Student: The target is an AlpA family phage regulatory protein from Betaproteobacteria: MTDSKAPAVASASVSQQSSRAPVVNTFQSARPKAAASLLGVGVSTFWRWAKEREDFPKARKLSSSCTVFDVQELMAWRDAQAKQ

The starting antibody Fv, numbered sequentially along each chain, is: VH: QVQLVESGGGVVRPGRSLRLSCAASGFTVSDATMNWVRQAPGKGLEWVAYILPVENVKYYRDSVKGRFTISRDDSKNTLYLQMNSLRTEDTAVYYCARDDQDISISSPYMFDLYVWGLGTTVTVSS VL: DIVMTQSPLSLSVTPGEPASISCRSSQSVVDPMGVILLDWYLQKPGHSPQLLIYLGSNRYSGVPDRFSGSGSGTEYTLKISRVEAEDVGVYYCMQDFDNPSTFGQGTKLEIK

Every structure and binding outcome here is computed, not measured.

In the first round, what does VL Val35Asp do? The valine rests against target Ser65.

Tutor: Predicted affinity is higher, and this variant becomes the reference, the design that further mutations build on. Aspartate keeps that contact and adds a salt bridge to target Lys61, packing against Cys66, and hydrogen bonds to Thr67's side chain and backbone. A carboxylate probably suits this patch because it pairs with donors that valine cannot use.

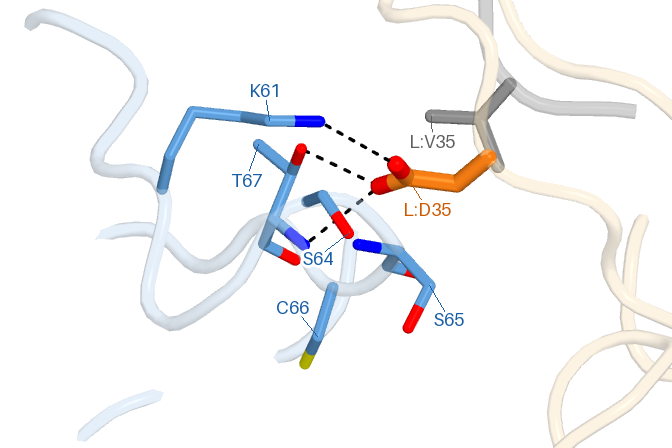
VL Val35Asp near target Lys61, Ser65, Cys66 and Thr67, with the old side chain gray, the new one orange and target residues blue. In every panel, a dashed line is a polar contact in that particular model; the text follows the consensus of the predictions, so the two can differ.

Student: VL Pro32 lies against target Trp47. What about Pro32Ser?

Tutor: It comes out behind in the prediction. Serine still touches the tryptophan, but the pose shifts. Proline's ring may offer a better nonpolar surface, or hold the loop in shape.

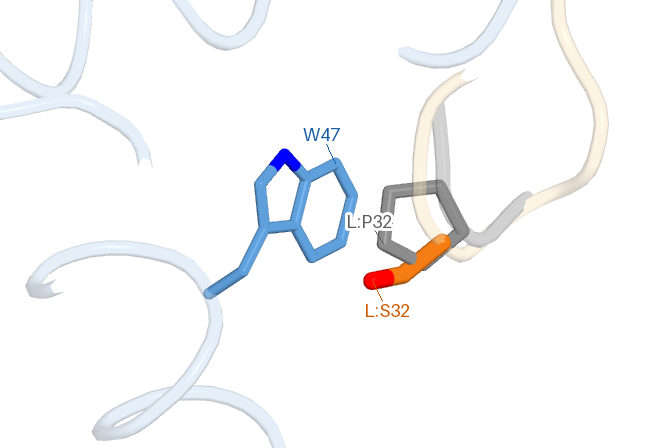
VL Pro32Ser beside target Trp47.

Student: VL Asp96 forms salt bridges with target Arg31 and Lys33. How does Asp96Phe fare?

Tutor: It is expected to hurt. Phenylalanine leans on Arg31, but both salt bridges disappear. A neutral ring seems a poor substitute for a negative charge between two positive side chains.

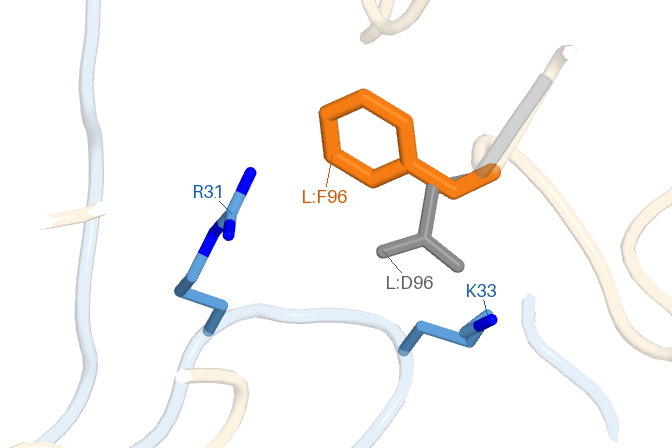
VL Asp96Phe with target Arg31 and Lys33.

Student: What if the proline against target Trp47 becomes acidic, in VL Pro32Asp?

Tutor: Predicted affinity is lower. The tryptophan contact persists, but aspartate lacks proline's rigidity, and its charge is probably ill suited to an aromatic face.

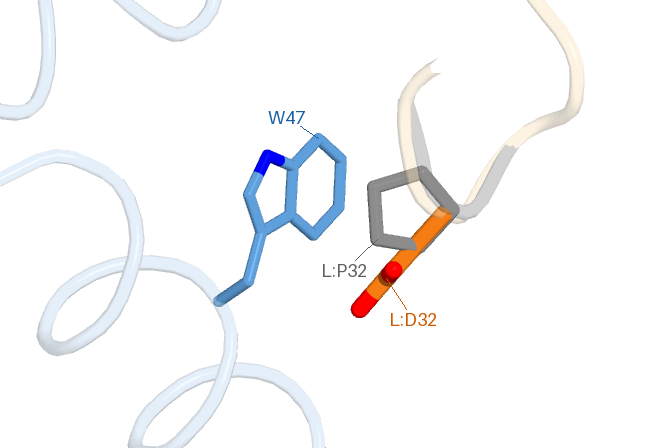
VL Pro32Asp beside target Trp47.

Student: And VL Asp96Tyr, replacing the partner of target Arg31 and Lys33?

Tutor: That falls far behind the reference in the prediction. Tyrosine touches Arg31 and hydrogen-bonds to it, but neither salt bridge survives. As with phenylalanine, lost charge is the likely cost, though the contacts don't explain why this drop is larger.

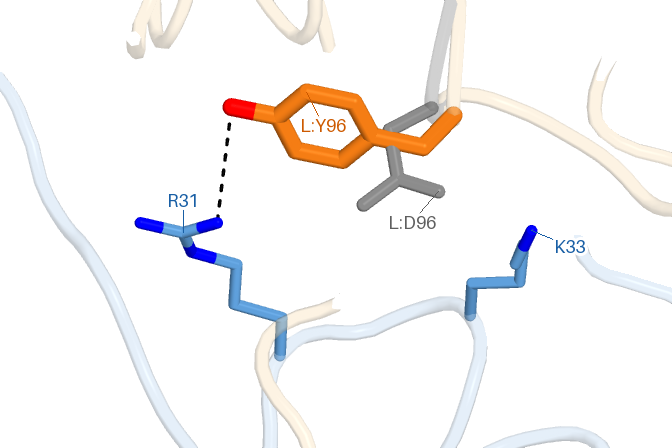
VL Asp96Tyr with target Arg31 and Lys33.

Student: VL Asn99 touches target Lys33 and hydrogen-bonds to target Ser37. What happens with Asn99His?

Tutor: The variant is less likely to bind, by the model. Histidine makes the same contacts, so they offer no explanation. Perhaps the larger ring fits less comfortably.

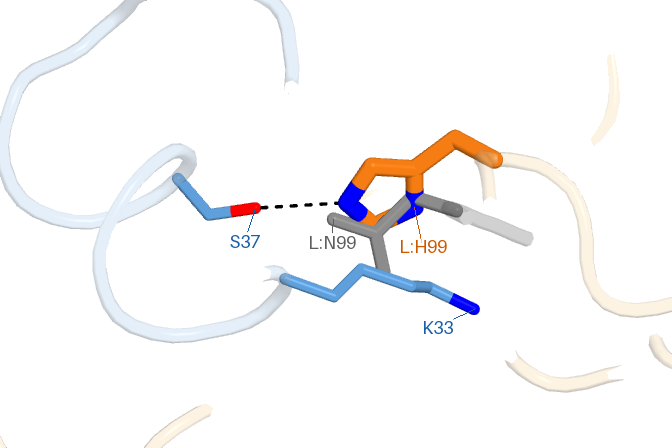
VL Asn99His near target Lys33 and Ser37.

Student: VL Asp35 engages target Lys61, Ser65, Cys66 and Thr67. What does Asp35Ile do?

Tutor: Predicted affinity is much lower. Isoleucine keeps only the Ser65 contact, just like the original valine. With two nonpolar residues trailing aspartate, the salt bridge and hydrogen bonds look like what matters here.

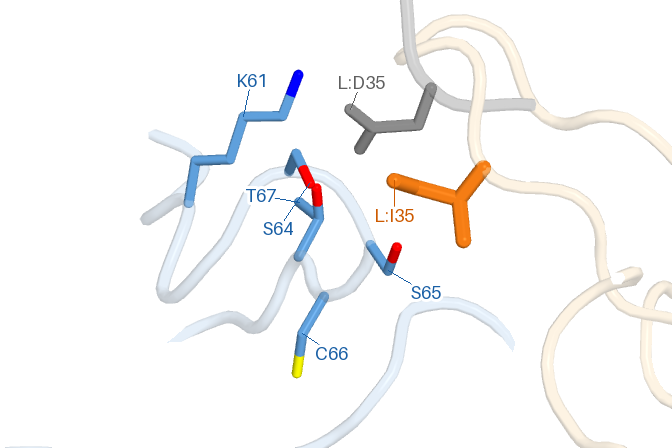
VL Asp35Ile near target Lys61, Ser65, Cys66 and Thr67.

Student: VH Ile105 only grazes target Phe27 and Gln28. How does Ile105Leu compare?

Tutor: It comes out about level in the prediction, so the reference stays. Leucine just brushes Phe27. Exchanging similar side chains at the edge of the interface presumably changes little.

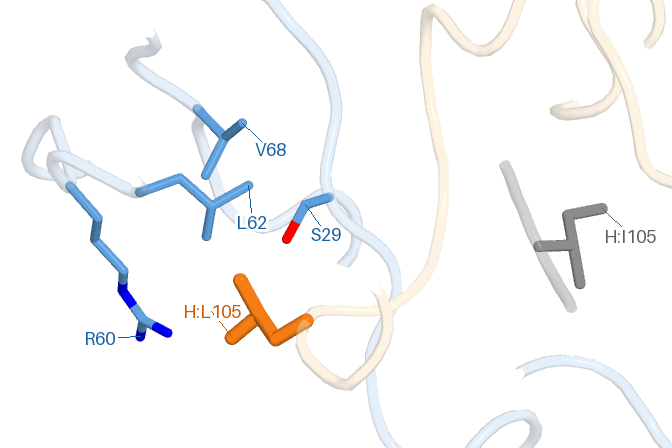
VH Ile105Leu with target Ser29, Arg60, Leu62 and Val68, the old binder overlaid on the new pose.

Student: What about VL Pro32Trp, at the proline that meets target Trp47?

Tutor: It is expected to hurt badly. The two tryptophans touch, but small, charged and aromatic replacements have now all kept this contact and ranked lower. That suggests proline's compact shape or backbone restraint is what counts.

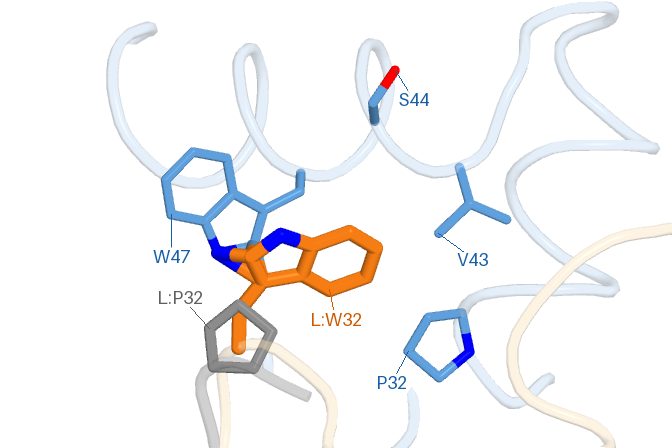
VL Pro32Trp with target Pro32, Val43, Ser44 and Trp47, the old binder overlaid on the new pose.

Student: VH Tyr50 hydrogen-bonds to target Ser37. What follows from Tyr50Ser?

Tutor: Predicted affinity drops. Serine makes no consistent contact with the target, although VH Tyr59 now reaches target Ser37. The cost could come from losing either the hydrogen bond or the ring's bulk.

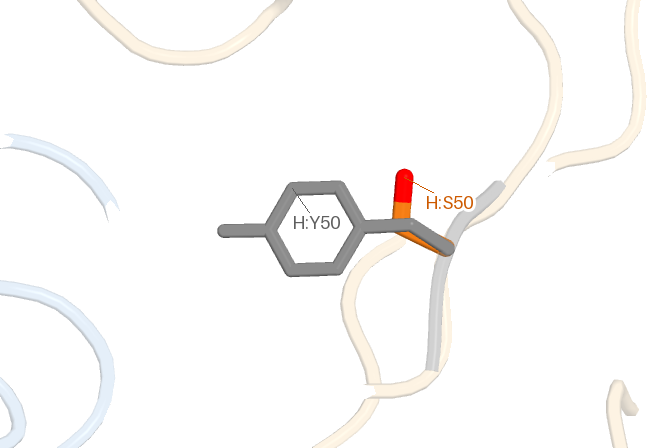
VH Tyr50Ser, the old binder overlaid on the new pose, with no target residue close enough to draw.

Student: VH Val57 sits against target Ser37 and Leu38. How does Val57Asp do?

Tutor: By the model, it is less likely to bind. Aspartate hardly reaches either residue, and VL Asn99 trades its hydrogen bond to target Ser37 for one to target Lys33. A charge is probably a poor neighbor for the leucine.

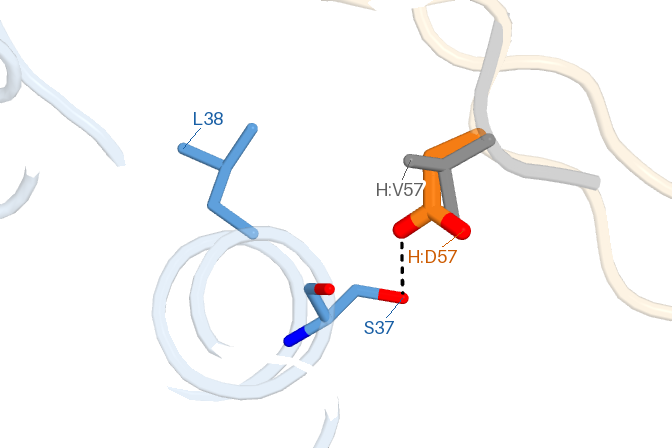
VH Val57Asp with target Ser37 and Leu38, the old binder overlaid on the new pose.

Student: And VH Tyr50Leu, at the tyrosine bonded to target Ser37?

Tutor: Predicted affinity is about the same, and the reference keeps tyrosine. Leucine loses the hydrogen bond too, and only skims target Lys33. Since leucine is tolerated where serine is not, bulk seems more important than that bond.

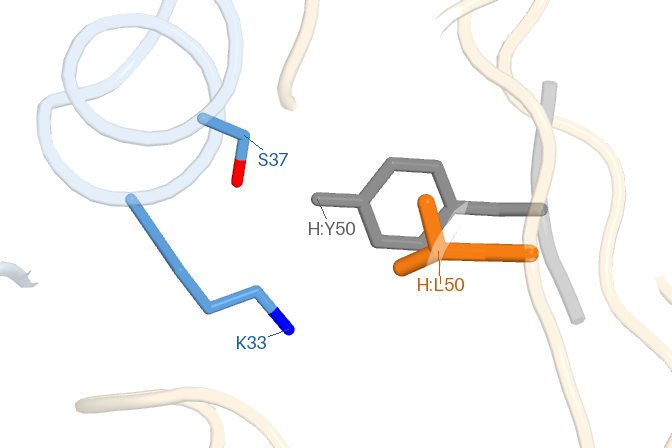
VH Tyr50Leu near target Lys33 and Ser37.

Student: VH Asp112 pairs with target Arg31 in the starting design, but has no lasting target contact in the reference. What does Asp112Gly do?

Tutor: It comes out ahead in the prediction and becomes the reference. Glycine has no lasting contact either, but the pose shifts: VH Asp102 meets target Ala30, while VH Tyr109 hydrogen-bonds to target Ser29 and touches target Leu62. The benefit is probably indirect, with added flexibility or the removal of a charge letting CDR-H3 settle differently.

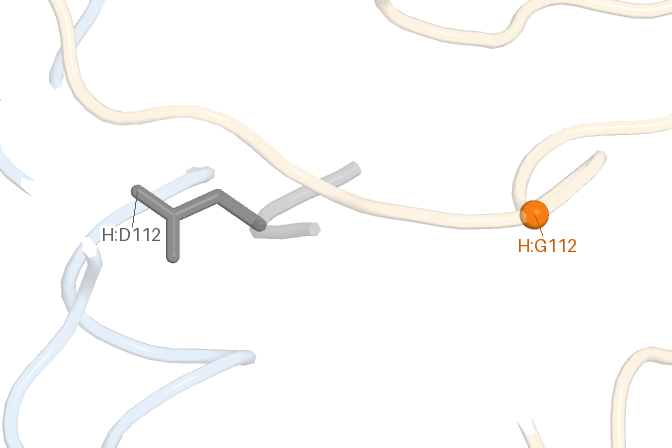
VH Asp112Gly, the old binder overlaid on the new pose, with no target residue close enough to draw.

Student: In this reference, VH Glu55 touches target Leu38 and forms a salt bridge with target Arg78. What about Glu55Asp?

Tutor: That mutation is expected to hurt. The salt bridge is gone, leaving only glancing contact with target Leu38, Met75 and Arg78. Aspartate has the same charge but is one carbon shorter, so reach is the likely problem.

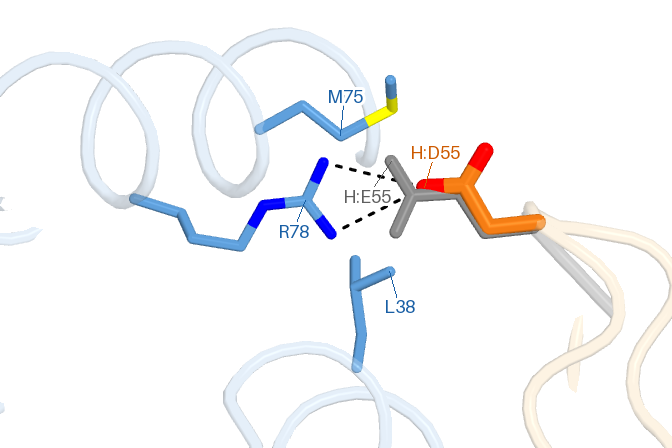
VH Glu55Asp with target Leu38, Met75 and Arg78, the old binder overlaid on the new pose.

Student: VH Asp102 rests on target Ala30. How does Asp102Ile fare?

Tutor: It is more likely to bind, by the model, and is carried forward as the reference. Isoleucine contacts target Gln28, Ala30 and Val71. Elsewhere, VH Leu52 gains target Leu38 and VH Ile103 gains target Leu62, though VH Tyr109 loses its hydrogen bonds to target Ser29. A branched hydrocarbon probably suits the alanine and valine surface better than a carboxylate does.

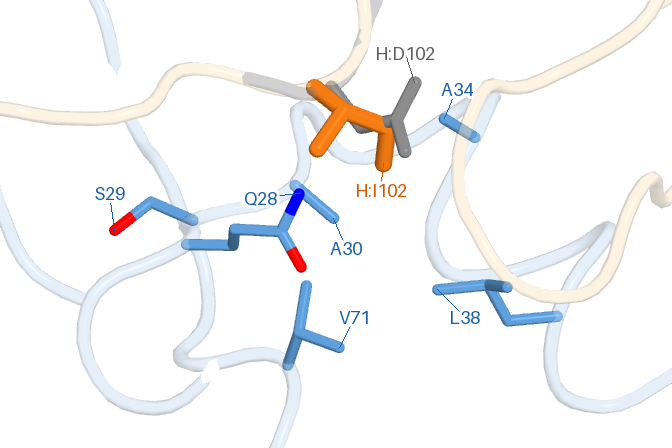
VH Asp102Ile among target Gln28, Ala30, Leu38 and Val71.

Student: VH Ser104 lightly brushes target Phe27. What does Ser104Asp change?

Tutor: It is expected to make little difference, and is not kept. Aspartate only skirts target Thr26, Phe27 and Gln28, apparently finding no partner for its charge.

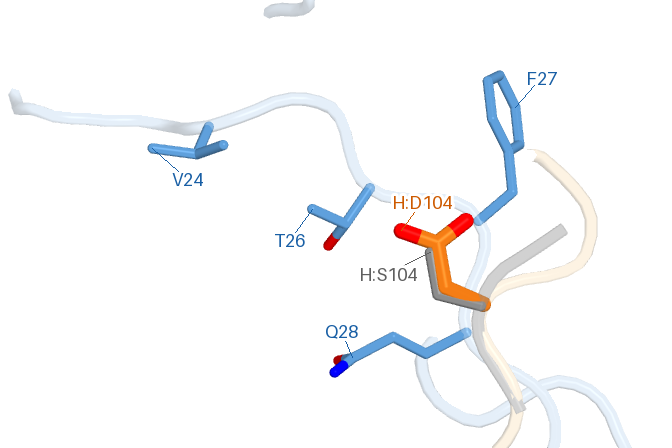
VH Ser104Asp near target Val24, Thr26, Phe27 and Gln28.

Student: VH Ile105 now has faint contact with target Phe27 and Leu62. What about Ile105Thr?

Tutor: The prediction is roughly a tie, so isoleucine stays. Threonine lies against Phe27 and forms hydrogen bonds with its backbone. These may merely replace bonds to water, so added contacts need not raise predicted affinity.

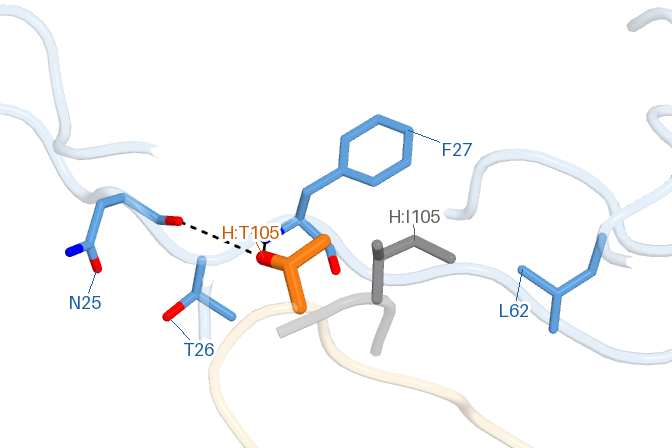
VH Ile105Thr near target Asn25, Thr26, Phe27 and Leu62.

Student: Which design ranks highest overall?

Tutor: The one combining VL Val35Asp with VH Asp102Ile/Asp112Gly. It comes out far ahead of the start in the prediction, with a confidently modelled interface. Its sequence is: VH: QVQLVESGGGVVRPGRSLRLSCAASGFTVSDATMNWVRQAPGKGLEWVAYILPVENVKYYRDSVKGRFTISRDDSKNTLYLQMNSLRTEDTAVYYCARDDQIISISSPYMFGLYVWGLGTTVTVSS VL: DIVMTQSPLSLSVTPGEPASISCRSSQSVVDPMGDILLDWYLQKPGHSPQLLIYLGSNRYSGVPDRFSGSGSGTEYTLKISRVEAEDVGVYYCMQDFDNPSTFGQGTKLEIK

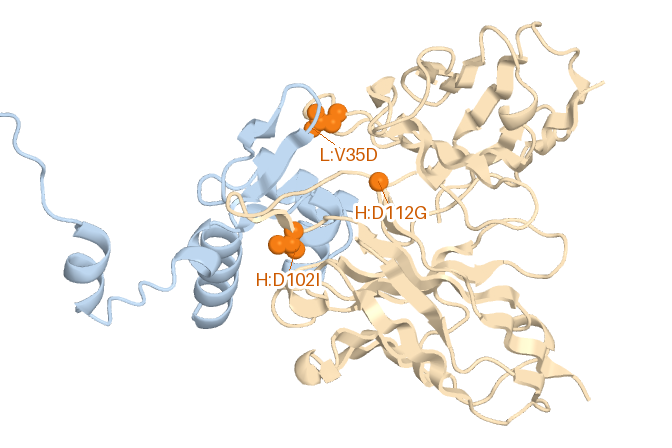
The whole final complex, with the target pale blue, the binder pale orange and side chains that differ from the start as orange spheres.

Student: What does this target want from a binder?

Tutor: The predictions favor acids that reach its basic residues: VL Asp35 for target Lys61 and the neighboring Thr67, VL Asp96 for target Arg31 and Lys33, and the longer VH Glu55 for target Arg78.

They favor nonpolar side chains on its nonpolar surfaces: VH Ile102 against target Ala30 and Val71, VH Val57 against target Leu38, and VL Pro32 against target Trp47. VH position 50 seems to need bulk, and glycine is preferred to aspartate at VH 112. VH Gln101 and Ile103 also pair backbone to backbone with target Arg31 and Ser29, though no round tests them.

The changes to avoid, by the model, are nonpolar residues at VL 35, aromatic rings at VL 96, histidine at VL 99, a shorter acid at VH 55, aspartate at VH 57, serine at VH 50, and replacing VL Pro32. VH 104 and 105 tolerate the mutations tried, with no clear predicted gain.